Nanobody substitutions against the Chb operon repressor

The target is the Chb operon repressor from Lachnospiraceae.

Target sequence: MKRIKHVREHLVQDMEHRTNLKELALEHNLSLTQLKDGFRQIYGESPYAYLRSYKMHRAAQLLRQSDKKISEIALEMGYQNPSKFSEAFHAVIGCRPSAYRKEKK

Starting nanobody, numbered sequentially along the chain: QVQLVESGGGLVQAGGSLRLSCTASGRTFGFDSMAWFRQAPGKEREFLATVVLALDITYYMDSVKGRFTISRDKGKNTVYLQMDSLKPEDTAVYYCTANELRRGLTSYWGQGTQVTVSS

All structures and binding outcomes here are computed, not measured.

(1) With Asn99Ala and Leu105Lys applied to the starting binder, binding to the target is presumably much reduced. Both CDR3 residues originally rest against the target's Ala91, and Leu105 also meets Glu87 and His90 on the same helix. The variant cannot be placed reliably, so any pairing of lysine with Glu87 remains unknown.

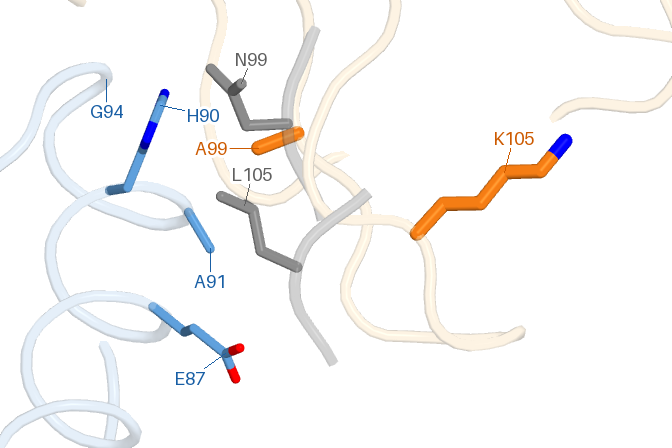
Asn99Ala and Leu105Lys are overlaid on the earlier pose near target Glu87, His90 and Ala91, with old side chains gray, new ones orange and target residues blue. Throughout, dashed lines are the polar contacts of just the one model drawn; the text counts only contacts that most of the models share.

(2) Given Ser33Arg and Thr50Asp, the variant is expected to fall far short of the running best in binding. Ser33 in CDR1 and Thr50 in CDR2 hydrogen-bond to the target backbone at Ala91 and Ile93, respectively. No dependable pose emerges, perhaps because such close approaches leave little room for bulk or charge.

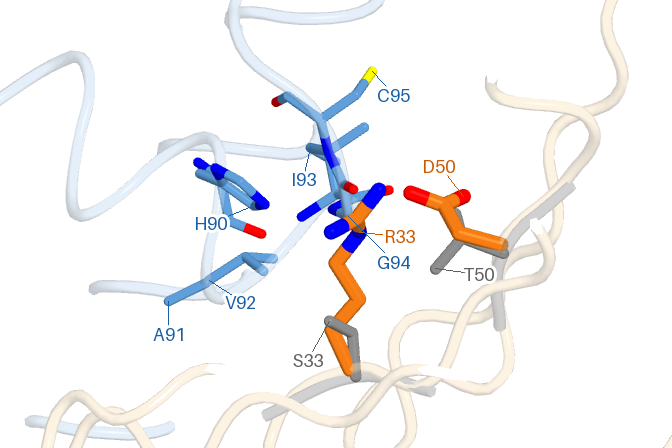
Ser33Arg and Thr50Asp are superposed on the earlier pose beside target Ala91, Val92 and Ile93.

(3) Leu105Val with Ser107Gly is predicted to weaken the interaction greatly. In CDR3, Leu105 covers part of a target helix, while Ser107 only grazes its His90. The new arrangement is uncertain, but valine may be too short to reach the helix, and glycine may loosen the loop.

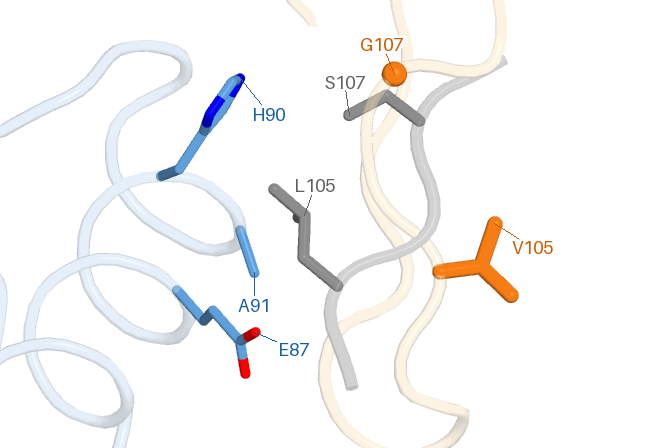
Leu105Val and Ser107Gly are overlaid on the earlier pose near target Glu87, His90 and Ala91.

(4) The Leu101Tyr and Leu105Phe variant is modelled as a much weaker binder than the running best. Leu101, also in CDR3, normally lies against the target's Arg52, Glu87 and Ala88. With both leucines made aromatic, no trustworthy complex results, which suggests that broad rings fit this surface poorly.

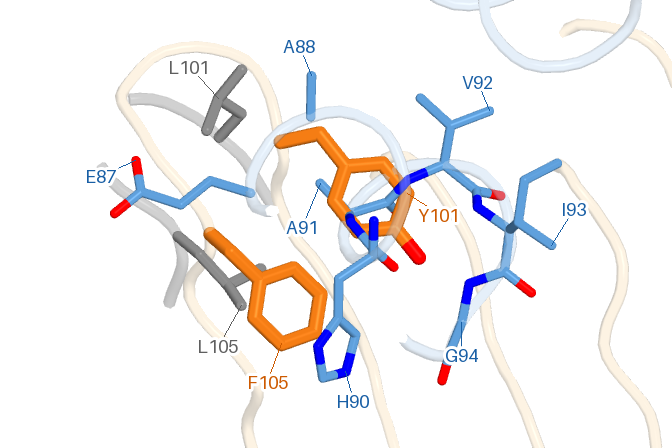
Leu101Tyr and Leu105Phe are superposed on the earlier pose beside target Glu87, Ala88, His90 and Ala91.

(5) If the binder is given Asp32Glu and Ile57Arg, it is predicted to bind far worse. Asp32 in CDR1 forms a salt bridge with the target's Arg52, and Ile57 in CDR2 leans on the target's His57. Glutamate keeps the charge but is longer, while arginine adds charge at a packing contact. The pose is too uncertain to tell which matters.

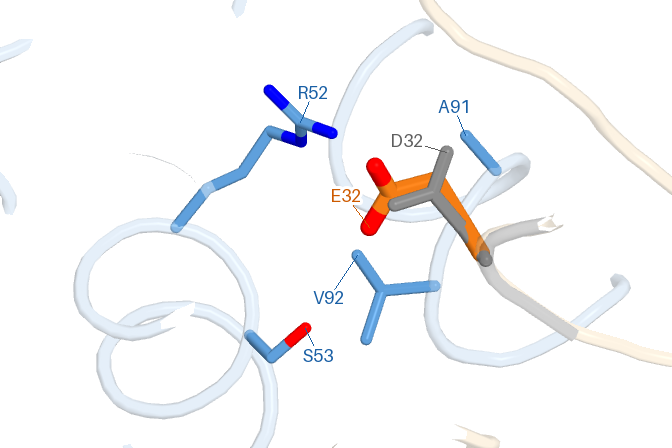
Asp32Glu is overlaid on the earlier pose near target Arg52, Ala91 and Val92.

(6) Where Ser33Leu and Thr50Ile are made, predicted affinity drops steeply, and the binder finds no convincing placement. Both substitutions replace a small hydroxyl side chain with a larger hydrocarbon. The target's Val92 and Ile93 are nonpolar, but the backbone here probably needs hydrogen-bond partners that these side chains cannot supply.

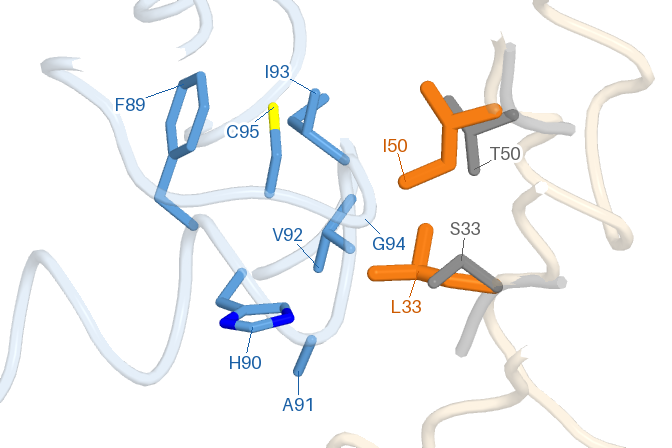
Ser33Leu and Thr50Ile are superposed on the earlier pose beside target Ala91, Val92 and Ile93.

(7) With Asp32Tyr and Ile57Phe applied, computed binding is greatly reduced. Tyr32 trades the salt bridge for a hydrogen bond to the target's Arg52, keeps Ala91 and Val92, and reaches Ala49. Phe57 still meets the target's His57. These contacts do not explain the loss.

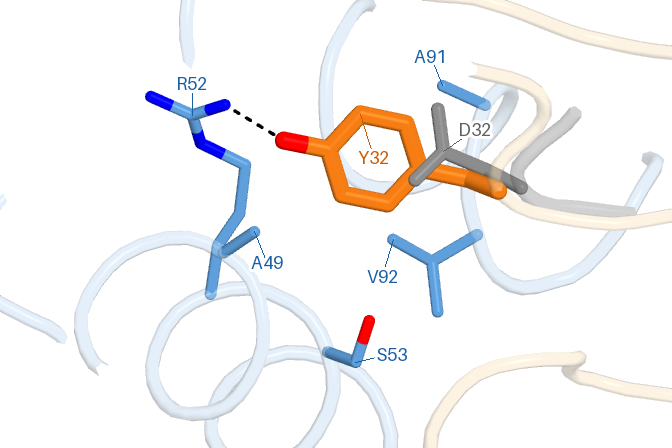
Asp32Tyr is shown with target Ala49, Arg52, Ala91 and Val92.

(8) Given Asp32Leu and Ser107Thr, the variant is expected to surpass the running best in binding. Leu32 gives up the salt bridge to the target's Arg52 but stays against Ala91 and Val92, and the binder's Leu101 now touches Ala91 too. Thr107, like serine, only skims the target's His90. Leucine plausibly suits the nonpolar patch because it has no charge to strip of water, though its effect is not isolated. Both substitutions are carried forward.

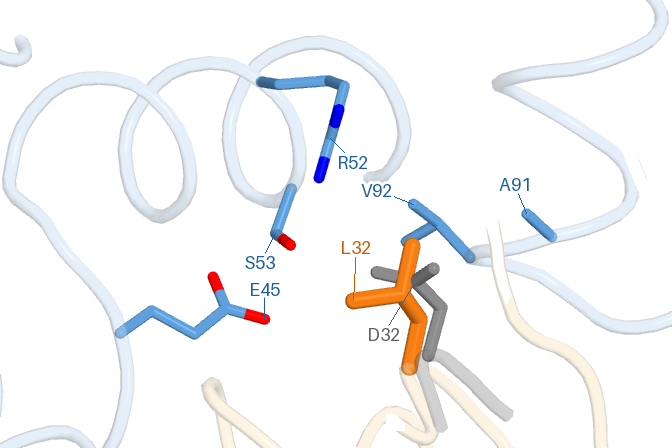
Asp32Leu is shown with target Arg52, Ala91 and Val92.

(9) Glu100Trp with Leu101Tyr is predicted to weaken the interaction sharply. In CDR3, Trp100 loses the faint contact that glutamate makes with the target's Ala91, while Tyr101 retains leucine's partners. The binder's Phe29 even gains contact with target Arg40. The contacts leave the decline unexplained, although both variants containing Tyr101 fare badly.

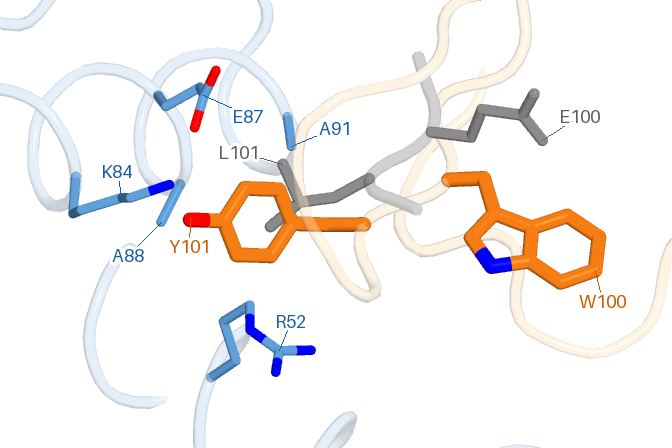
Glu100Trp and Leu101Tyr are shown with target Arg52, Glu87, Ala88 and Ala91.

(10) Built from the running best, the Ser33Asn and Ile57Thr variant is modelled as much the weaker binder. Asn33 still touches the target's Val92 but lacks serine's hydrogen bond to the Ala91 backbone, and Thr57 stays against target His57. Elsewhere, the binder's Asn99 bonds to the His90 backbone, and its Leu101 leaves Ala88. Losing serine's bond may be the main cost, since polarity alone does not reproduce its geometry.

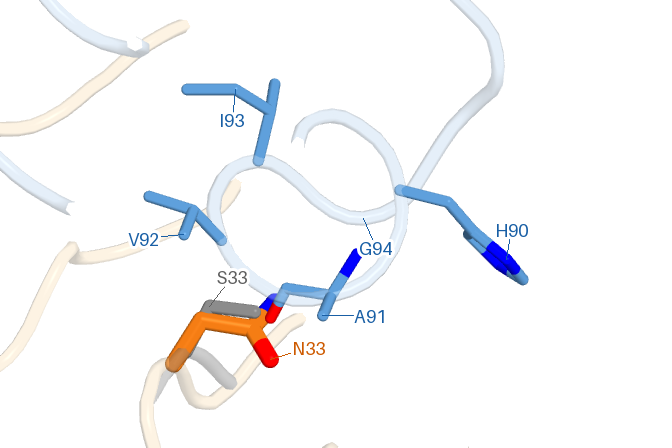
Ser33Asn is shown with target His90, Ala91 and Val92.

(11) If the binder is given Ala54Tyr and Leu55Met in CDR2, it is expected to bind worse. The tyrosine meets only the target's loop residue Glu45, as alanine does. Leu55 nestles among the target's helical Tyr50, Ser53, Tyr54 and His57, whereas methionine retains only Ser53. The binder's Leu32 also loses Val92, and its Tyr59 loses Ala60. Thinner packing plausibly accounts for the decline.

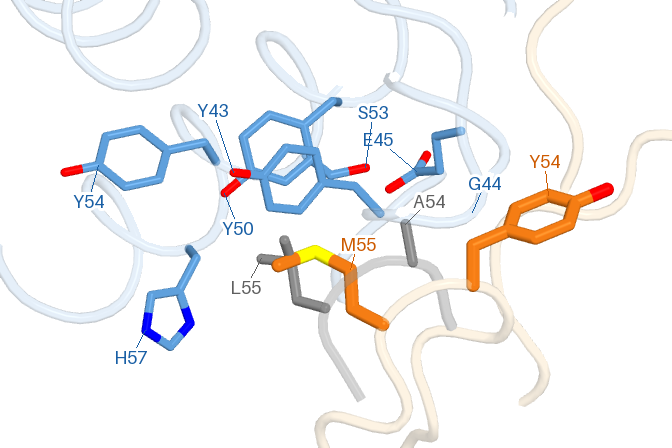
Ala54Tyr and Leu55Met are shown with target Glu45, Tyr50, Ser53, Tyr54 and His57.

(12) Where Leu55Ile and Tyr59Trp are made, predicted affinity falls a long way. Ile55 keeps leucine's neighbors. Tyr59 in CDR2 hydrogen-bonds to the target's His57 and contacts Ala60, Ile93 and Tyr100. Tryptophan merely touches His57 and exchanges Ile93 for Gln61, while the binder's Leu105 loses Glu87. The larger ring may fit poorly beside Ile93, but isoleucine could share responsibility.

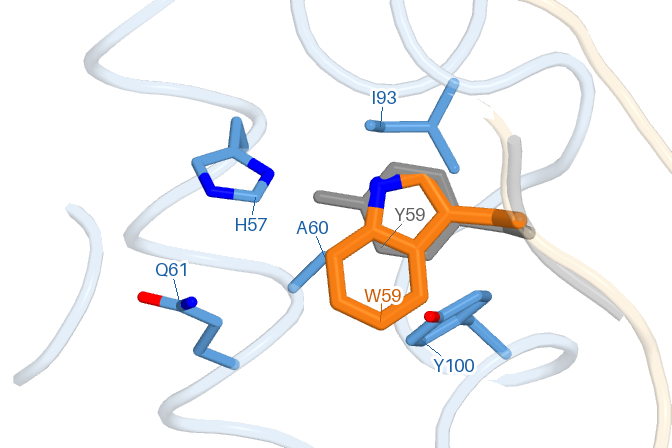
Tyr59Trp is shown with target His57, Ala60, Gln61, Ile93 and Tyr100.

(13) With Leu55Arg and Thr107Ile applied, binding is presumably much reduced, and no reliable pose is found. Thr107 has only a marginal contact with the target's His90, whereas Leu55 sits among target tyrosines and His57. A long, charged side chain may be a poor replacement in that snug site.

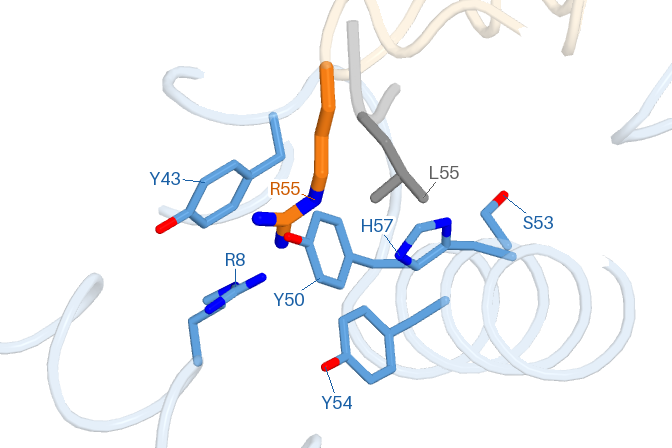
Leu55Arg is overlaid on the earlier pose near target Tyr50, Ser53, Tyr54 and His57.

(14) Given Leu32Pro and Arg103Gly, the variant is expected to roughly equal the running best in binding. Proline preserves the nonpolar contact with target Ala91 and Val92, and CDR3 position 103 only brushes target Lys84 either way. The binder's Asn99 gains a hydrogen bond to the Ala91 backbone, while Leu101 and Leu105 lose Glu87. These shifts may offset each other, and neither substitution is kept.

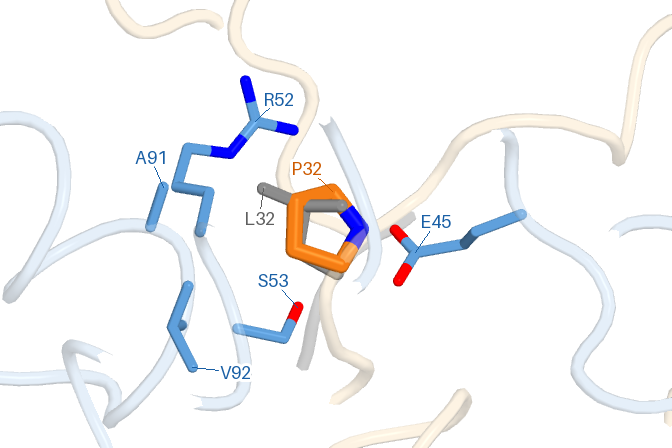
Leu32Pro is shown with target Arg52, Ala91 and Val92.

(15) Leu32Thr with Asn99Gly is predicted to weaken the interaction. Thr32 holds the target's Val92 but not Ala91, and Gly99 has no lasting contact where asparagine meets Ala91. The binder's Leu101 and Leu105 gain backbone hydrogen bonds to Arg52 and Glu87, respectively, but these apparently do not make up for the reduced cover over Ala91.

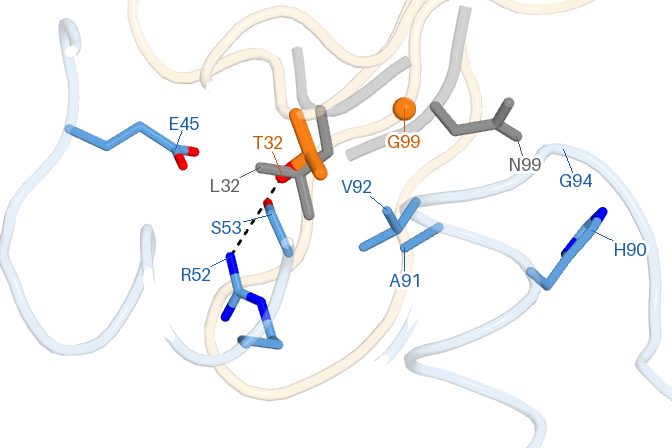
Leu32Thr and Asn99Gly are shown with target Arg52, His90, Ala91 and Val92.

(16) The Ser33Asp and Tyr59Arg variant is modelled as a far weaker binder than the running best. It adopts a different pose, with Asp33 just reaching the target's Gln61 and Arg59 just reaching Glu76. The original hydrogen bonds and packing at both positions are gone, suggesting that at least one site tolerates charge poorly.

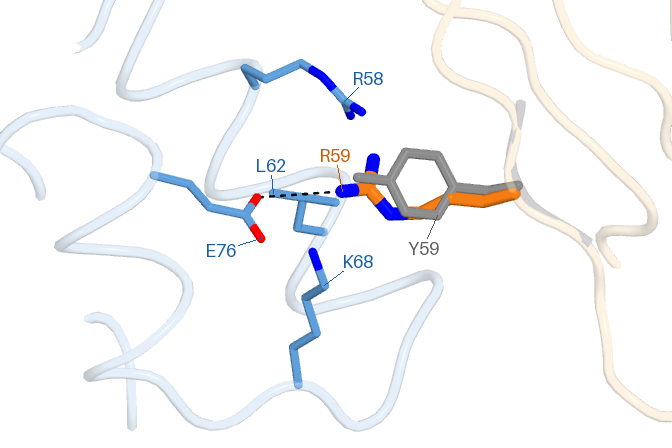
Tyr59Arg is shown near target Arg58, Leu62, Lys68 and Glu76, with the earlier binder superposed on the new pose.

(17) If the binder is given Ile57Thr and Tyr59Ile, it is predicted to bind better. Thr57 only grazes the target's His57. Ile59 forgoes tyrosine's hydrogen bond and its Ala60 contact, but fits against target His57, Ile93 and Tyr100. The binder's Leu101 loses Ala91. A compact hydrocarbon may suit this partly aromatic patch, though neither substitution is tested alone. Thr57 also occurs in variant 10, so that loss more likely reflects Asn33. Both new substitutions are carried forward.

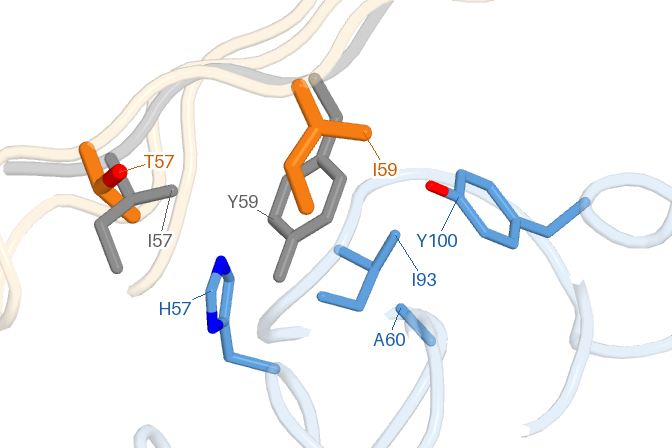
Ile57Thr and Tyr59Ile are shown with target His57, Ala60, Ile93 and Tyr100.

(18) Where Leu55Ile and Thr107Leu are made, computed affinity falls sharply. Ile55 again keeps leucine's partners, Leu107 loses the faint touch on target His90, and the binder's Thr57 settles against target His57. The contacts offer little explanation, but both Ile55 variants do poorly, so the position of the side chain's branch may matter.

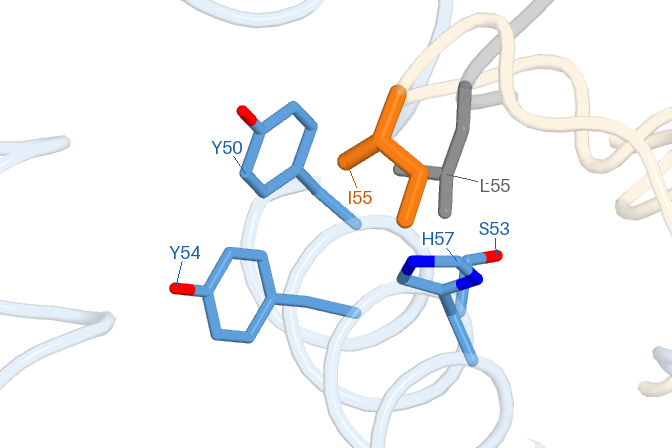
Leu55Ile is shown with target Tyr50, Ser53, Tyr54 and His57.

The best design overall is variant 17, which carries Asp32Leu, Ile57Thr, Tyr59Ile and Ser107Thr. It is predicted to bind far better than the starting nanobody, and its interface is modelled with confidence.

Final sequence: QVQLVESGGGLVQAGGSLRLSCTASGRTFGFLSMAWFRQAPGKEREFLATVVLALDTTIYMDSVKGRFTISRDKGKNTVYLQMDSLKPEDTAVYYCTANELRRGLTTYWGQGTQVTVSS

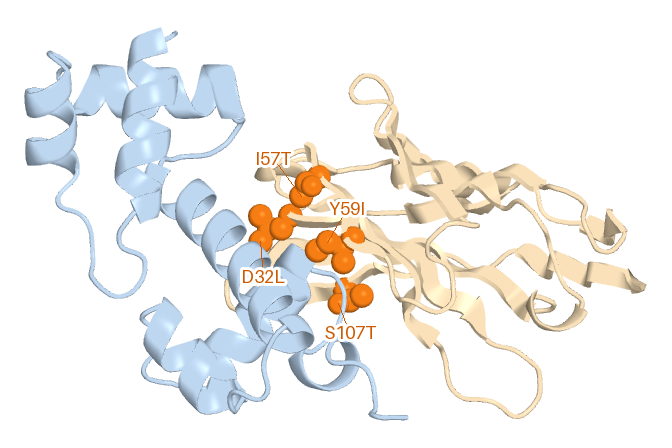
The final complex is shown with the target pale blue, the binder pale orange and the substituted side chains as orange spheres.

The predictions favor a binder that covers the target's Ala91, Val92 and Ile93 with modest nonpolar side chains while hydrogen-bonding to their backbone. On the binder, that means leucine, or perhaps proline, at position 32, the small hydroxyls of Ser33 and Thr50, and Asn99 beside the target's Ala91. The binder's Leu101 and Leu105 cover the helix around target Glu87. Against the target helix bearing His57, the favored binder residues are Leu55 and Ile59, the latter also reaching Ile93 and Tyr100, with threonine accepted at 57. The framework adds Phe47 and Met61 against target Tyr100, and a salt bridge from Asp62 to target Arg64.

Because the substitutions come in pairs, these preferences remain inferences. The predictions argue against replacing Ser33 or Leu55, and against adding aromatic bulk or charge at the packing positions. Close fit appears to count for more than extra polar contacts, since each improvement gives up a salt bridge or a hydrogen bond.